The target is a peptidase, or possibly one domain of it: MIESIQHKGLKLLWEKDNSSKIPATQILKIKMILTLLDSAINVEDMNFPGSGLHPLRGDLAGFWSVKVNGNYRLIFRFENENAFDVDYIDYH

The starting binder is a nanobody, numbered sequentially like the target: EVQLVESGGGLVQPGGSLRLSCAASGRFSYVLLTAWYRQAPGKGRELVAGIFRAGHIKYADSVKGRFTISRDNAKNTLYLQMNSLRPEDTAVYYCAAVILDDDDGNFDDGILYMYWGQGTLVTVSS

Predicted starting complex, target first:
């Protein structure tokens, strides 16, 4: 279950279905990834083909990453069937 | 190209039972999640129960112990057994699937699709 979202545009999309802060070409995929994350019991539920699910290191240690497209990622912490600090980043 | 058709909704008294069915047809690539959602009047659509590809099952807290999700892969059919029904379970119930496009097995730029049925009304009333 998604418990907190850091990115204001993601929060508007998830809570209000307001996509005005999200690139139009990514809205559908982001909504689907968030739907999966909200339902996930285990972080491995996010390990679908092409997702590139992996833990992050360094400044983002404690986060998991899932590919949206190109260089863009959804990142989150995952504990006890819940997702925290969900964010949307450009990952080079 | 995926069609989902729900059936089994109706009027039932509190404490009663219903079994919903969702028949799936069309071209199936890679199914990540099959689920039941519901929408009560004046409320948003909420997850009731879902089955992930890995076999993990999620229930909303409000239905745990009363509802059971299952699927028959041979018939491409998803079921929801609803027991001990309450007036607050009154809603339109939707079958849904999240599917990843398998475009020649290349998922790097794969497209996630969410398909919905047209819904089946469940009314729990005296």
């Amino acid at each position: 279950m998604i418990e907190s979202i850091q990115h204001k545009g993601l929060k508007l999309l998830w809570e209000k279905d307001n996509s005005s802060k999200i690139p139009a070409t990514q809205i559908l995929k982001i909504k689907m990834i968030l739907t999966l994350l909200d339902s996930a019991i285990n972080v491995e539920d996010m390990n679908f083909p092409g997702s590139g699910l992996h833990p992050l290191r360094g400044d983002l240690a404690g986060f998991w990453s899932v590919k949206v497209n190109g260089n863009y990622r959804l990142i989150f912490r995952f504990e006890n069937e819940n997702a925290f600090d969900v964010d949307y980043i450009d990952y080079h | 190209e995926v069609q989902l058709v729900e059936s089994g909704g109706g009027l039932v008294q509190p404490g009663g039972s219903l079994r919903l069915s969702c028949a799936a047809s069309g071209r199936f690539s890679y199914v990540l999640l099959t689920a039941w959602y519901r929408q009560a009047p004046g409320k948003g659509r909420e997850l009731v129960a879902g089955i992930f590809r890995a076999g993990h099952i999620k229930y909303a807290d409000s239905v745990k112990g009363r509802f059971t999700i299952s699927r028959d892969n041979a018939k491409n059919t998803l079921y929801l057994q609803m027991n001990s029904l309450r007036p607050e379970d009154t809603a339109v119930y939707y079958c849904a699937a999240v599917i990843l496009d398998d475009d020649d097995g290349n998922f790097d730029d794969g497209i996630l699709y969410m398909y919905w049925g047209q819904g089946t009304l469940v009314t729990v009333s005296s």

Every structure and effect described here is a computed prediction, and none rests on a measurement.

The first variant puts L32D/H56G/D108H/L112A into the starting binder, which has no reliable pose on the target and so no contacts to assign. Together, the substitutions are predicted to weaken binding. The variant also lacks a dependable pose, and no single change can be blamed.

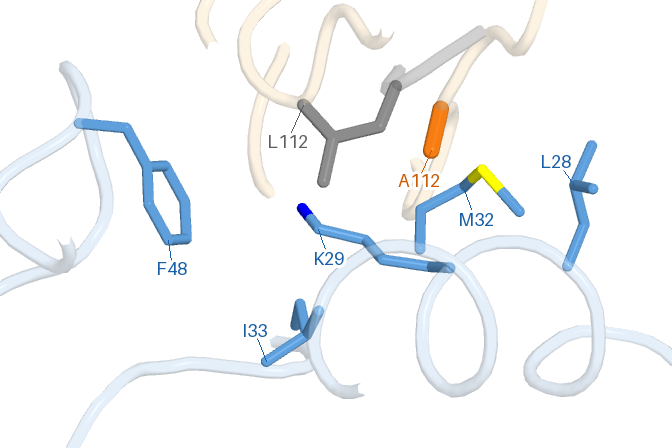
L112A is shown near target K29, M32, I33 and F48, with the old side chain gray, the new one orange and target residues blue. Each close-up shows one of several predicted models, with close polar atoms joined by dashes; the discussion ignores those that don't recur across predictions.

F52I exchanges a CDR2 ring, whose partners are unknown, for a branched side chain. The binder with F52I is expected to bind about as avidly as the running best, still the starting design. Its placement remains uncertain, and the substitution is dropped.

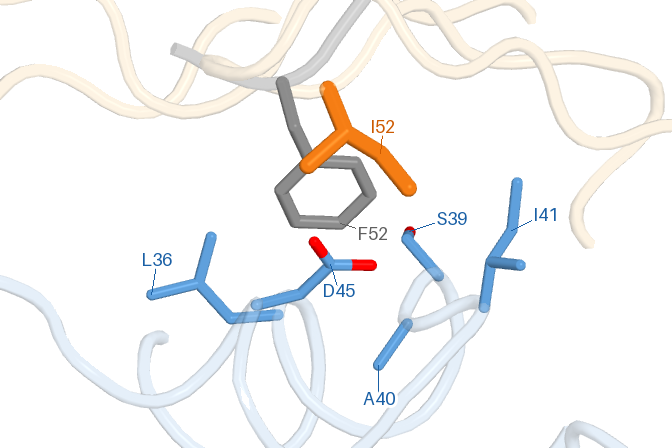
F52I is shown with target L36, S39, A40 and D45.

K58W replaces a CDR2 lysine that likewise has no assignable contacts. In the prediction, K58W seems unfavorable to binding. No trustworthy pose emerges to explain why, and the starting design stays.

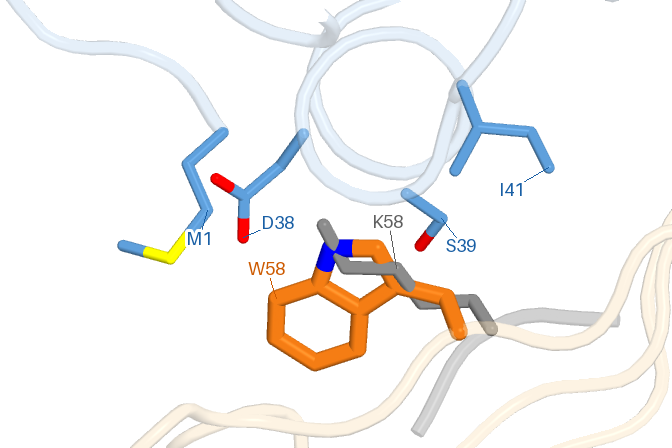
K58W appears beside target M1, D38, S39 and I41.

L32D/L33I/F52L/L100I alters hydrophobic residues in all three CDRs, again without known partners. What the set does, basically, is reduce predicted binding. Charge at binder position 32 is common to this variant and the first, but neither isolates it or gives a usable pose.

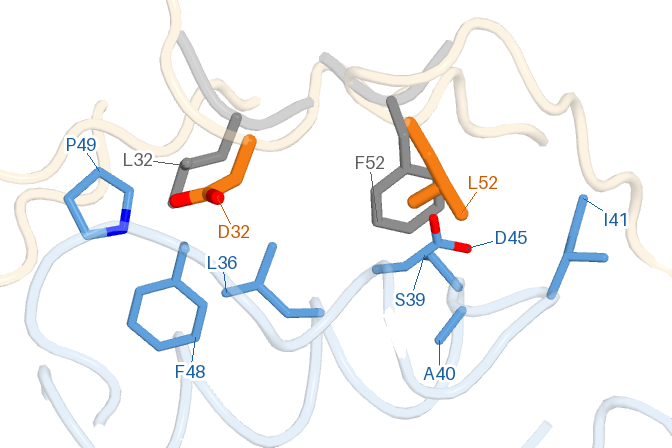
F52L and L32D are shown with target L36, D45, F48 and P49.

K58R swaps the CDR2 lysine, still without defined contacts, for another positive residue. It improves predicted binding greatly and enters the running best. The binder now has a credible pose, with R58 lying against target M1, S39, I41 and E81 and hydrogen bonding to the backbone of A40 and E81. Since lysine carries the same charge, the gain probably comes from arginine's reach and its flat guanidinium group, which can donate hydrogen bonds in several directions.

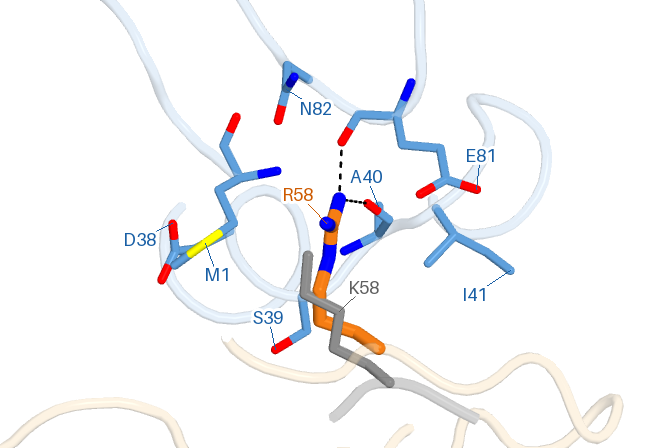
K58R is drawn among target M1, S39, A40, I41 and E81.

In F52W/R58I/V98H/M114N, the arginine changes along with F52, which touches target L36, S39, A40 and D45, V98, which touches L36, and M114, which touches M32 and T35. This binder is expected to bind far less avidly than the running best. The pose becomes unreliable again, plausibly because isoleucine cannot supply the arginine's hydrogen bonds, though the other changes may contribute.

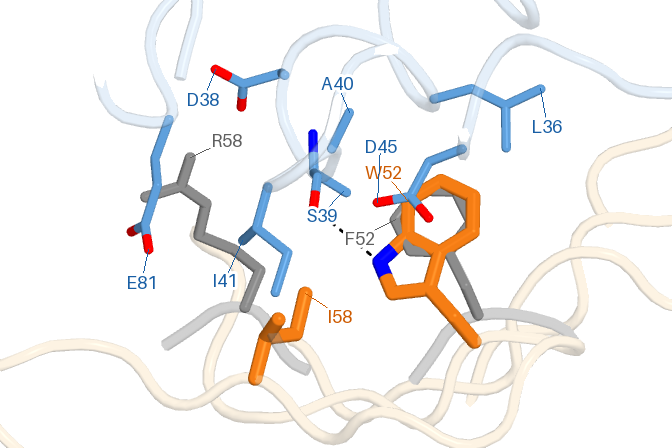
F52W and R58I appear with target L36, S39, D45 and E81.

F107Y adds a hydroxyl to a CDR3 ring resting on target P49. Placed in the running best, it seems inconsequential for predicted binding. Tyrosine meets the same proline and its hydroxyl apparently finds no partner, so it is not kept.

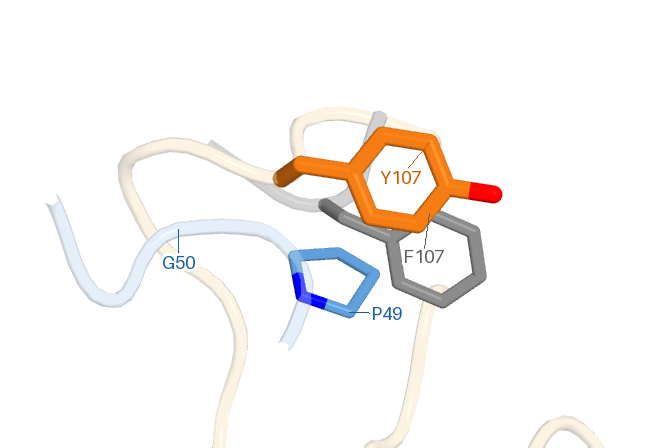
F107Y is shown beside target P49 and G50.

H56Q replaces a CDR2 histidine that contacts target I41 and D45 and hydrogen bonds to N42 and D45. Its effect is to reduce modelled binding sharply. Glutamine keeps the packing but loses the hydrogen bonds, and binder R58 loses touch with target M1. The rigid imidazole probably positions its polar atoms in a way the flexible amide does not.

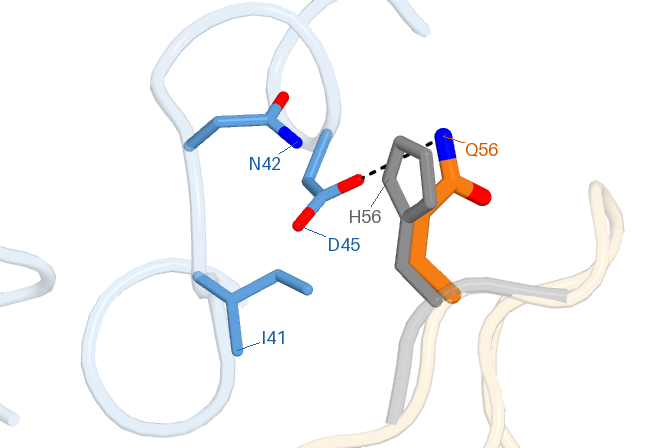
H56Q is drawn with target I41, N42 and D45.

L33S/R58Y/V98M/M114F changes binder L33, which lies against target L36 and S39, along with the backbone-binding R58 and the helix contacts V98 and M114. The combination greatly weakens predicted binding. No reliable pose remains, so the loss of arginine and of leucine packing are only suspects.

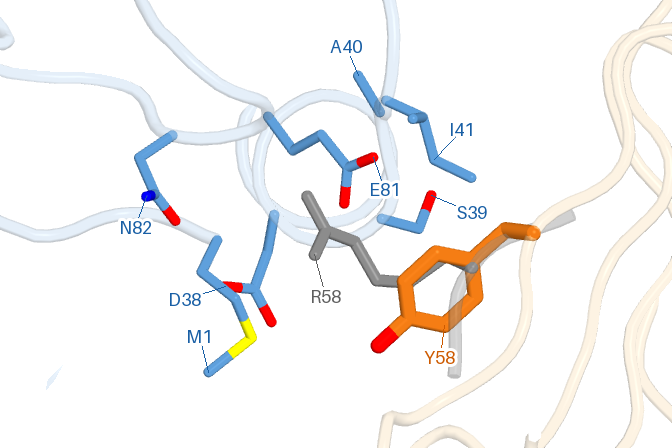
R58Y appears among target M1, S39, A40, I41 and E81.

F107L puts an aliphatic side chain in place of the ring on target P49. The binder with F107L is expected to bind more avidly than the running best, and the substitution is carried forward with K58R. Leucine still touches P49. It may fit the proline more comfortably than either aromatic residue, but the contacts alone do not explain the gain.

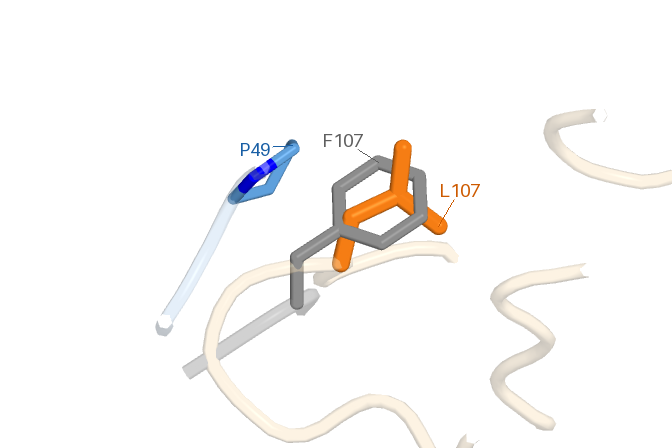
F107L is shown next to target P49.

Y30K replaces a CDR1 tyrosine that also leans on target P49. It seems strongly unfavorable to computed binding. Lysine only grazes the proline, suggesting that a flexible, charged chain is a poor substitute for the broad face of a ring.

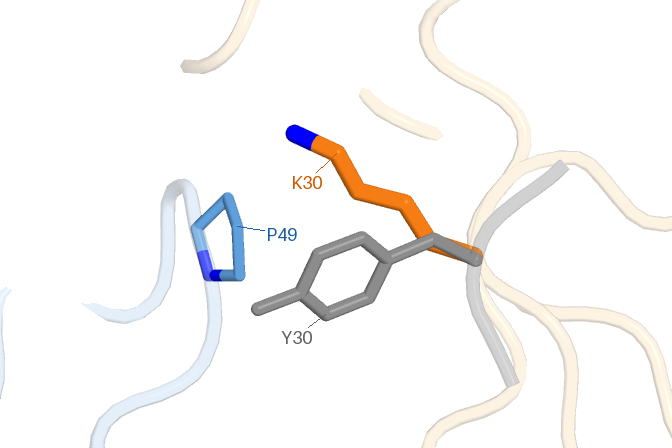
Y30K is drawn beside target P49.

F28L/F52T/A54L/D108E spans all three CDRs. Binder F28 and A54 have no lasting target contact, F52 touches target L36, S39, A40 and D45, and binder D108 just brushes target P49 and G50. What the set does is boost predicted binding, and all four substitutions join the running best.

T52 now packs against and hydrogen bonds to target D45, and L54 reaches target E44. E108 rests on target P49 and bonds to the backbone of G50. Binder L28 remains without a steady partner, and binder L47 loses target S39. The new polar contacts may outweigh the lost packing, but no substitution can be credited alone.

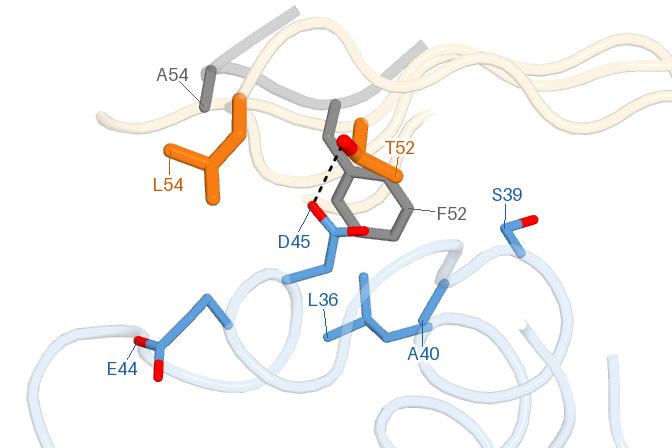
F52T and A54L appear with target L36, S39, E44 and D45.

R58Y, now on its own, replaces the arginine that touches target M1, S39 and I41 and bonds to the backbone of A40 and E81. It severely weakens modelled binding. Tyrosine retains only the M1 and I41 contacts, which supports the idea that the backbone hydrogen bonds account for much of arginine's value.

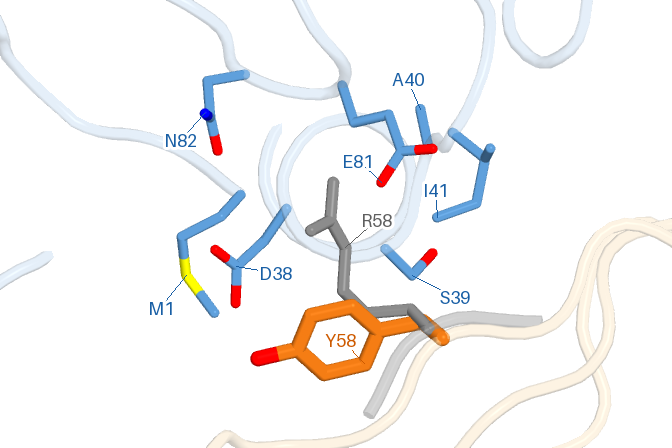
R58Y is shown with target M1, S39, A40, I41 and E81.

T52Y/R58F/E108Q/M114Q changes that arginine together with the binder residues on target D45 (T52), P49 and G50 (E108), and M32 and T35 (M114). This variant is expected to bind far less avidly than the running best. Y52 packs more widely and trades its D45 hydrogen bond for bonds to the backbone of target L36 and A40, while binder L47 regains target S39. Q108 keeps the glutamate's contacts, Q114 loses target T35, and F58 packs without hydrogen bonding. Given the R58Y result, losing arginine is a likely contributor.

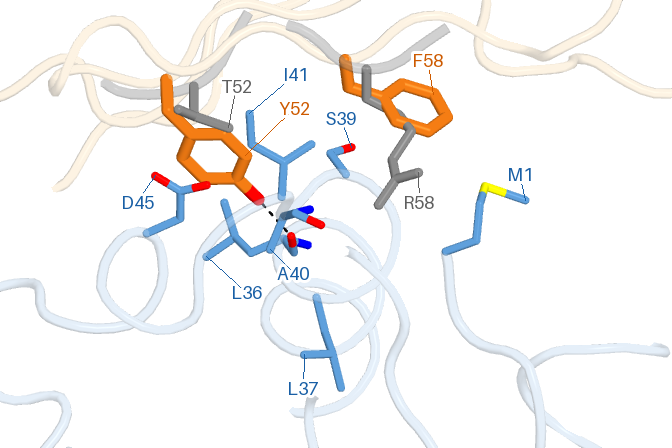
R58F and T52Y are drawn with target M1, L36, A40, I41 and D45.

V98F enlarges a CDR3 valine that touches target L36. In the running best, it seems unfavorable to predicted binding. The ring reaches target M32, T35 and L36, and binder L47 again meets target S39. Wider contact does not account for the loss, though the ring may crowd the helix.

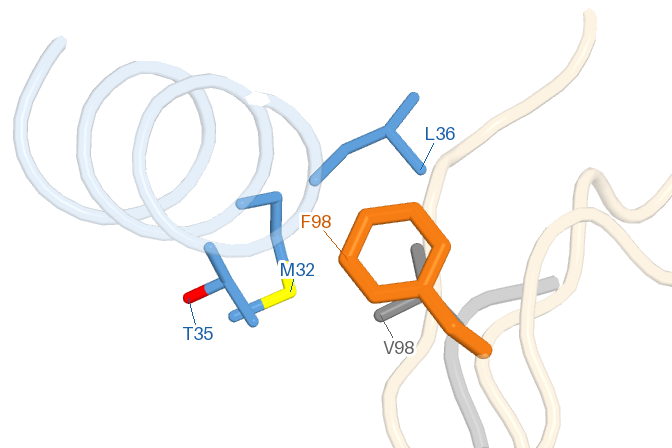
V98F appears beside target M32, T35 and L36.

E108H replaces the glutamate that rests on target P49 and bonds to the G50 backbone. Basically, it leaves predicted binding as it was, and E108 stays. Histidine keeps the proline contact without the hydrogen bond, so that bond probably adds little.

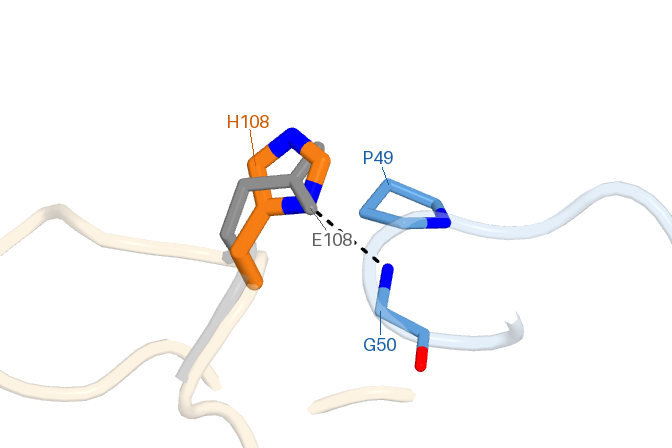
E108H is shown with target P49 and G50.

L33I converts a CDR1 leucine touching target S39 into its isomer. The substitution greatly weakens computed binding. Isoleucine contacts target L36 instead of S39. Branching nearer the backbone may disturb a close fit, although so small a shift hardly explains the size of the loss.

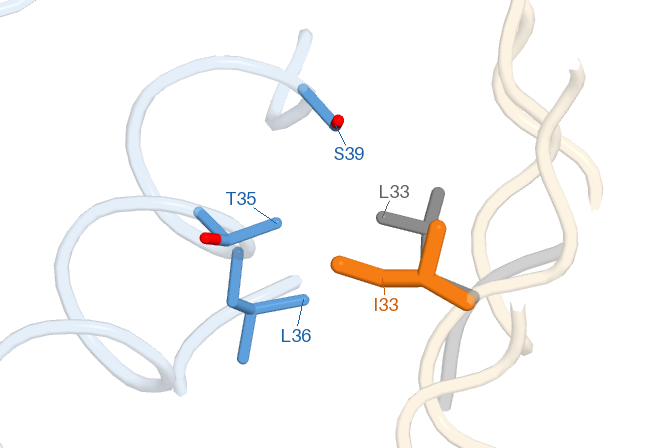
L33I is drawn near target T35, L36 and S39.

The best design overall carries F28L/F52T/A54L/K58R/F107L/D108E, has a confidently modelled interface, and is predicted to bind far better than the start: EVQLVESGGGLVQPGGSLRLSCAASGRLSYVLLTAWYRQAPGKGRELVAGITRLGHIRYADSVKGRFTISRDNAKNTLYLQMNSLRPEDTAVYYCAAVILDDDDGNLEDGILYMYWGQGTLVTVSS

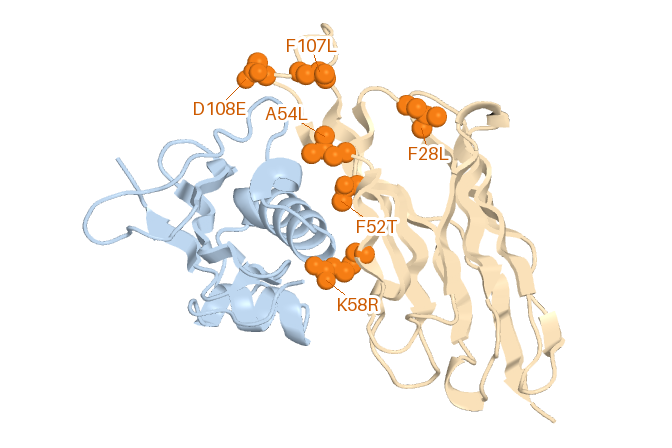
The final complex is shown with the target pale blue, the binder pale orange and the side chains that differ from the start as orange spheres.

The predictions favor, above all, arginine at binder position 58, reaching the target backbone at A40 and E81, and histidine at 56, hydrogen bonding to target D45. Nearby, binder T52 and L54 meet target D45 and E44, though they are supported only as part of a group. Around target P49, the favored binder side chains are tyrosine at 30 and leucine at 107, while 108 accepts glutamate or histidine.

Along the target helix from M32 to S39, the models prefer leucine at binder position 33 and a compact valine at 98. Binder L32, L100, L112 and M114 add hydrophobic cover over this helix and target F48 and P49, but none is tested alone. The changes to avoid, by these predictions, are lysine or aromatic residues at 58, glutamine at 56, lysine at 30, isoleucine at 33 and a bulky ring at 98.